Changing a nanobody against a glycosyltransferase from Enorma

The target is a glycosyltransferase family 2 protein from the bacterium Enorma, possibly one domain of it: MARAEGSRPQYTDSACTGRDGEVREAWRSAPLLALITPCFNEAEVLPIMIPRFVEELDRLAAAGSIAPASFLVLVDDGSNDETWSLIDAAAAANPGRVRGLHLGMNQGQQRALASGLASVRGKVDAAVTLDCDGQDDPSVLGIMVERYRAGFDVVCGVRSGRPADSAMKRATAHAFYRLLELIGGEVVFDHADFRLMASCVLDRLASVDDDRLYLRGLVPTLGFSLCTVAYERGERVAGDTRYSAQKMVRLALDGVRCALNMARRGK

The starting nanobody, with residues in both chains numbered sequentially: QVQLQESGGGLVQPGGSLRLSCAASGSDFSASFMGWYRQPPGKQREWVATISSNGFIMYADSVKGRFAISRDNAKNTVYLQMNDLKPEDTAVYYCNAYVQRKLSWGQGTQVTVSS

All structures here are models, and every verdict on binding is a prediction drawn from a computed score of the interface, not a measurement.

1. Asn96 sits in the nanobody's CDR3 loop, and the first mutant replaces it with histidine, N96H. Does the starting design, the first incumbent, tolerate that? The change is strongly disfavored by the calculation, and the incumbent stays. Before it, Asn96 only just reaches the target's Ile48. With His96, the model no longer settles on a trustworthy placement of the nanobody. Histidine is bulkier than asparagine and carries a ring, which may crowd this spot, but so slight a contact does not really explain so large a loss.

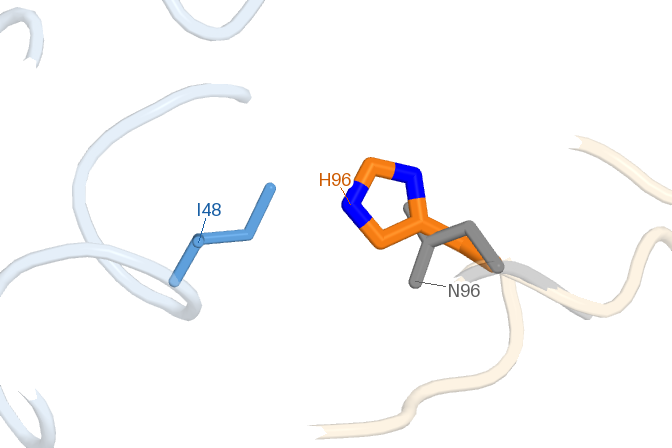
N96H laid onto the earlier design's pose, near the target's Ile48, with the old side chain gray, the new one orange and the target blue. Dashes in these pictures mark polar contacts in a single prediction; the text follows the consensus of the predictions, so the two can differ.

2. What if three residues change together: N54G in CDR2, with Y98N and R101S in CDR3? This mutant comes out far behind in the prediction, so the starting design remains the incumbent. There, Tyr98 lies against the target's Ile48, Met49 and Val237. Arg101 forms a salt bridge with the target's Asp137, and its side chain hydrogen-bonds to the backbone of Gln135 and Glu232. Asn54 makes only marginal contact with Glu55. In the mutant none of these contacts can be placed with confidence. Losing an aromatic ring and a positive charge at once is a likely reason, though the three changes cannot be told apart here.

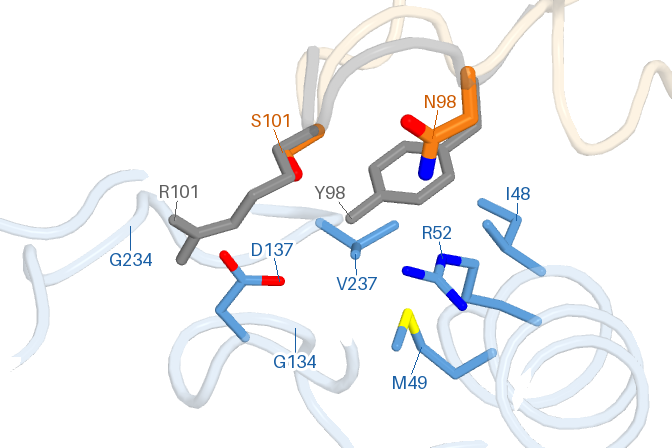
Y98N and R101S laid onto the earlier design's pose, near the target's Ile48, Met49, Asp137 and Val237.

3. Two neighbors in CDR2 change next, S53P and N54L. Is a less polar loop tip an improvement beside the target's Glu55? The pair is expected to enhance affinity, and this mutant becomes the incumbent. Ser53 had offered Glu55 a side-chain hydrogen bond, whereas Pro53 simply rests against it. Leu54 also lies against Glu55, and its backbone hydrogen-bonds to that residue, where Asn54 had made little contact. Nearby, Thr50 now touches the target's Pro51, and Phe56 reaches Ile50 and Val54. Tyr37, in the framework, gives up a hydrogen bond to the backbone of Glu44. The gain may come from the closer fit of the whole loop, but the two changes arrive together and share any credit.

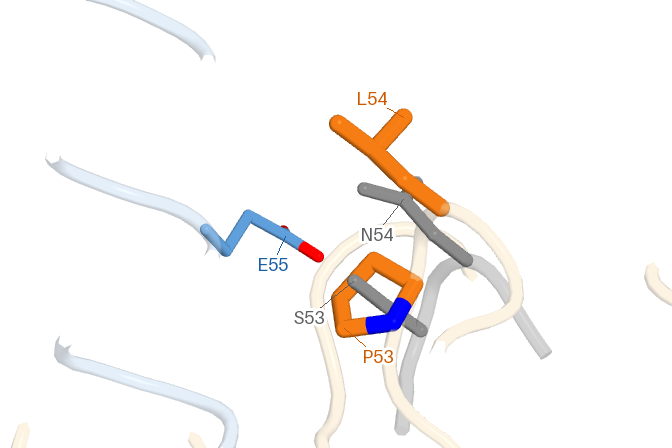
S53P and N54L beside the target's Glu55.

4. Phe33, in CDR1, lies against the target's Pro51, Arg52 and Glu55. Can a polar side chain of moderate size do its job, as in F33Q? The change is expected to hurt, by a plain margin, and the incumbent keeps Phe33. Gln33 does find a partner, since its side chain hydrogen-bonds to the backbone of Ile48, and it still touches Pro51. It loses Arg52 and Glu55, however. The CDR2 loop loosens too: Pro53 and Leu54 lose their contacts with Glu55, and Thr50 loses Pro51. Framework residues Tyr37 and Arg45 regain bonds to Glu44, and Met58 gains Pro47, without making up the difference. Glutamine has no aromatic ring to spread over this surface, which probably matters.

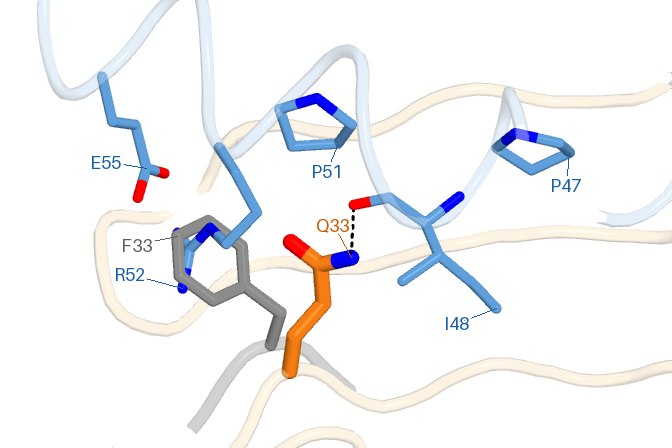
F33Q near the target's Ile48, Pro51, Arg52 and Glu55.

5. Three CDR2 changes come next: S52P, L54D and F56L. Does the loop still hold its place on the target? This mutant falls far behind in the prediction, and the incumbent is unchanged. In the incumbent, Ser52 hydrogen-bonds to Glu55, Leu54 lies against Glu55 and bonds to it through its backbone, and Phe56 covers Ile50, Pro51, Val54 and Asn94. None of that survives in a pose the model trusts. Asp54 would set a negative charge beside the negatively charged Glu55, a plausible source of trouble, but the other two changes may be just as costly.

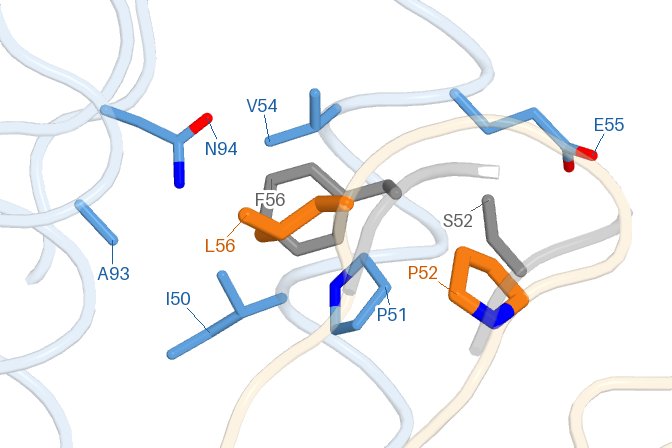
S52P and F56L near the target's Ile50, Pro51, Val54, Glu55 and Asn94.

6. What becomes of the CDR3 anchor when its charge is reversed, R101D? The calculation disfavors the change heavily, and Arg101 stays in the incumbent. Arg101 pairs with the target's Asp137, and its side chain hydrogen-bonds to the backbone of Gly134, Gln135 and Glu232. Asp101 loses all of this and sits close to Asp137 with the same negative charge. It does form a salt bridge with the target's Arg8, and Met58 and Tyr98 each pick up a contact, while Thr50 and Pro53 each lose one. Repulsion between like charges, where there had been attraction, is the likely reason.

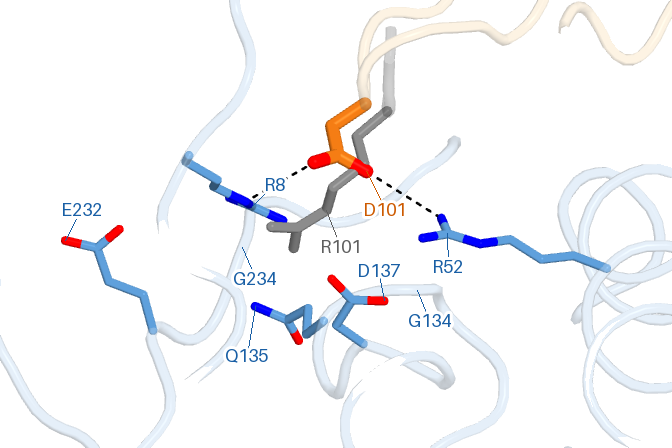
R101D near the target's Arg8, Gln135, Asp137 and Glu232.

7. Suppose CDR2 takes on T50D, S52Q and F56V together. Where does the nanobody go? It goes somewhere else on the target, and the mutant is expected to have much lower affinity, so the incumbent stands. In the incumbent, the side chain of Thr50 hydrogen-bonds to the backbone of Pro47, Ser52 bonds to Glu55, and Phe56 covers a largely oily patch around Ile50 and Pro51. In the new pose, Asp50 forms a salt bridge with the target's Arg147, the side chain of Gln52 bonds to the backbone of Thr228 and Ala230, and Val56 hardly meets Ala230. Valine is much smaller than phenylalanine and has no ring, so a weaker hold on the original patch is one plausible cause, though all three changes could contribute.

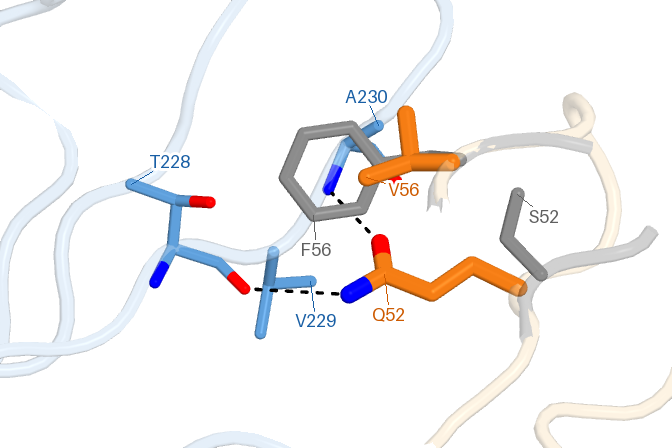
S52Q and F56V near the target's Thr228, Val229 and Ala230, with the old binder laid onto the new pose.

8. Both Met58 in CDR2 and Tyr98 in CDR3 rest on oily parts of the target. Would the largest aromatic side chain serve better at each, as in M58W with Y98W? The double mutant comes out far behind, and the incumbent keeps both residues. Met58 had been touching Ile50, Pro51 and Ala90, while Tyr98 had been touching Ile48, Met49 and Val237. With two tryptophans the model finds no placement it can rely on. Too much bulk for the space is a reasonable guess, but this mutant cannot show which tryptophan does the harm.

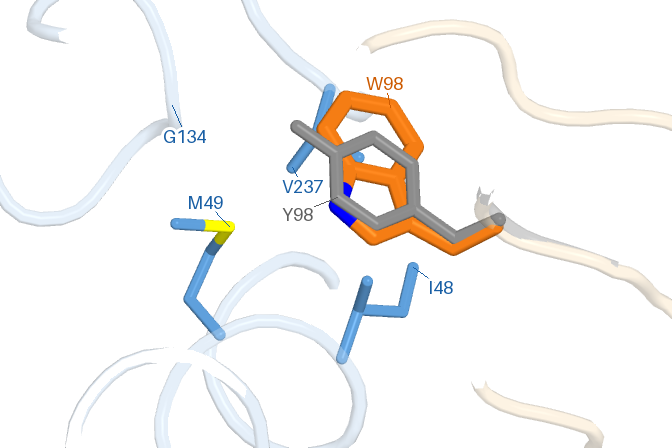
Y98W laid onto the earlier design's pose, near the target's Ile48, Met49 and Val237.

9. Leu54 lies against the target's Glu55 and also bonds to it through its backbone. What does a small polar side chain do there, in L54S? The change is favored by the calculation, and the mutant becomes the incumbent. Ser54 keeps the backbone hydrogen bond to Glu55 and adds one from its side chain, in exchange for leucine's packing. A hydroxyl group can pair with a charged carboxylate, which may be why the exchange pays here.

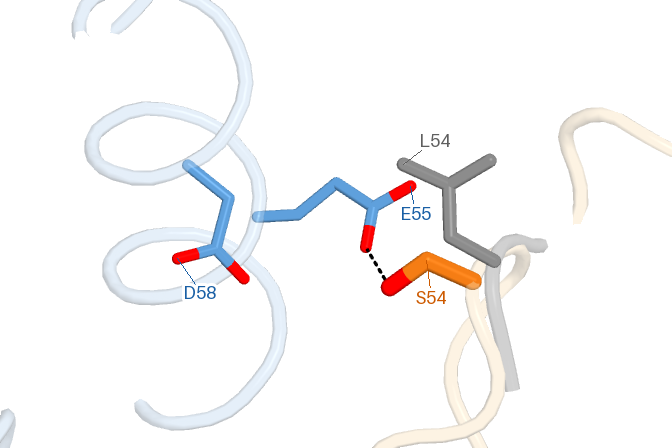
L54S near the target's Glu55 and Asp58.

10. The next mutant combines F33Y in CDR1 with S52G and S54L in CDR2, the last of these restoring leucine. How does the trio compare with the serine version? It comes out ahead in the prediction and takes over as the incumbent. Tyr33 keeps the contacts Phe33 had with Pro51, Arg52 and Glu55, and adds hydrogen bonds to Glu55 and Arg59. Gly52 gives up serine's bond to Glu55. Leu54 trades the side-chain hydrogen bond for packing and keeps the backbone one. The backbones of Gly55 and Phe56 now bond to Glu55 as well, and Phe56 also lies against it, while Met58 loses Ala90. Tyrosine's ring with an added hydroxyl suits a surface that is part oily and part charged, so it may well contribute, but no single change can claim the gain.

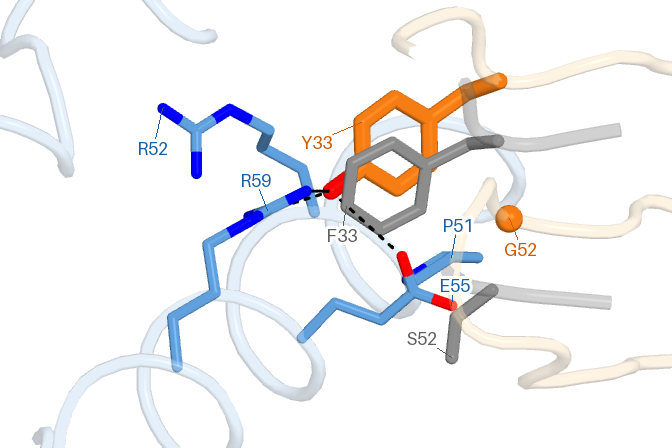
F33Y and S52G near the target's Pro51, Arg52, Glu55 and Arg59.

11. Met58 now touches the target's Ile50 and Pro51. Could tyrosine take over from it, in M58Y? The change is expected to hurt badly, and methionine remains in the incumbent. The model cannot place Tyr58 with any confidence, so there are no new contacts to compare. Tyrosine is bulkier and less flexible than methionine, and its hydroxyl is polar, so a poor fit among oily neighbors is the likely inference.

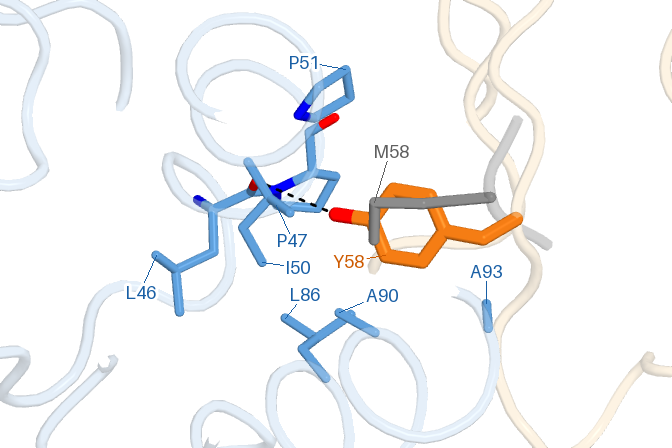
M58Y near the target's Pro47, Ile50, Pro51, Leu86 and Ala90.

12. What does an acid do at position 54 when it is the only change, L54D? It is expected to reduce affinity greatly, and the incumbent keeps Leu54. Leucine's packing against Glu55 and its backbone hydrogen bond both vanish along with a dependable pose. Because nothing else changes, the loss belongs to Asp54 itself. A second negative charge facing Glu55 is the simplest explanation.

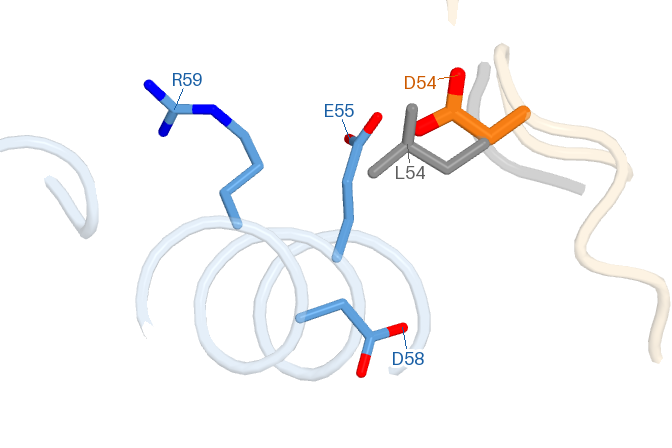
L54D near the target's Glu55, Asp58 and Arg59.

13. Phe56 is now among the busiest residues in CDR2, touching Ile50, Pro51, Val54, Glu55, Asn94 and Arg97. Is leucine, also oily but smaller, enough in its place, as in F56L? The prediction puts this mutant far behind, and the incumbent does not change. Leu56 still meets Pro51, Val54 and Glu55, and its backbone still bonds to Glu55, but Ile50, Asn94 and Arg97 are lost. Leu103 gains Val237 in passing. The missing breadth of the aromatic ring probably accounts for much of the drop.

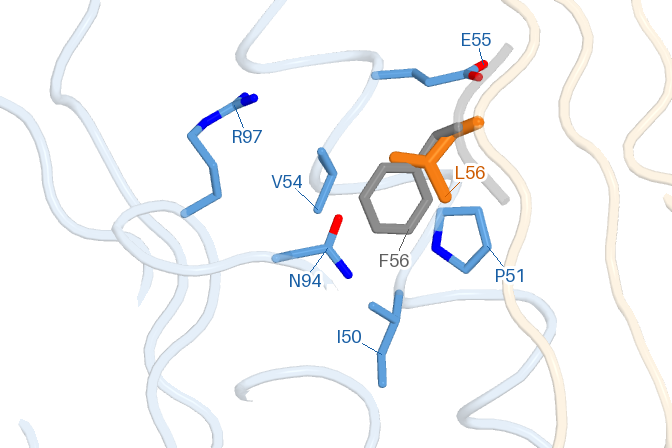
F56L near the target's Ile50, Pro51, Glu55, Asn94 and Arg97.

14. One change is made in each CDR: Y33P, G55Y and L103I. Does the interface absorb all three? The mutant is disfavored by the calculation, plainly though not drastically, and the incumbent holds. Pro33 touches Ile48 and Arg52 but loses Pro51, Glu55 and both of tyrosine's hydrogen bonds. Tyr55 keeps the backbone bond to Glu55, yet its large side chain adds no contact. Ile103 stays against Ile48 just as Leu103 did. Elsewhere Phe56, Met58 and Tyr98 each lose a contact, and Met58 regains Ala90. The loss of tyrosine's ring and hydroxyl at position 33 looks the most costly, but the changes are not separated.

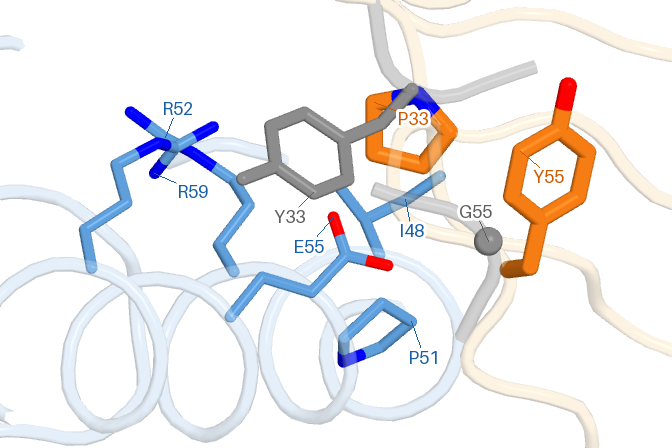
Y33P and G55Y near the target's Ile48, Pro51, Arg52, Glu55 and Arg59.

The best design overall is therefore the mutant from paragraph 10, which carries F33Y, S52G, S53P and N54L relative to the start and is predicted to bind far better than it: QVQLQESGGGLVQPGGSLRLSCAASGSDFSASYMGWYRQPPGKQREWVATIGPLGFIMYADSVKGRFAISRDNAKNTVYLQMNDLKPEDTAVYYCNAYVQRKLSWGQGTQVTVSS

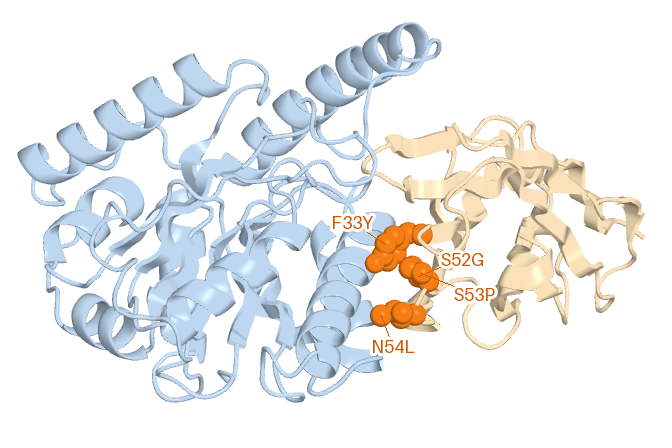
The whole final complex, target pale blue and binder pale orange, with the side chains that differ from the start as orange spheres.

What does this target want from a binder? The predictions favor a positive charge at position 101, where arginine meets Asp137 and nearby backbone; reversing that charge alone is very costly. They favor a broad aromatic side chain at 33, with tyrosine the strongest candidate, and phenylalanine at 56, where leucine alone falls well short. At 58 they favor flexible, oily methionine over tyrosine. Position 54 accepts leucine or serine beside Glu55, depending on its surroundings, but not aspartate.

Other lessons are less certain. Pro53 and Gly52 belong to successful combinations and were never tested alone. Tyr98 and Thr50 make good modelled contacts, yet they changed only in company. Asn96 is best left alone, for reasons the contacts do not show. Above all, the predictions advise against placing acids next to Glu55 or Asp137, and against trimming or overfilling the oily contacts around Ile50 and Pro51.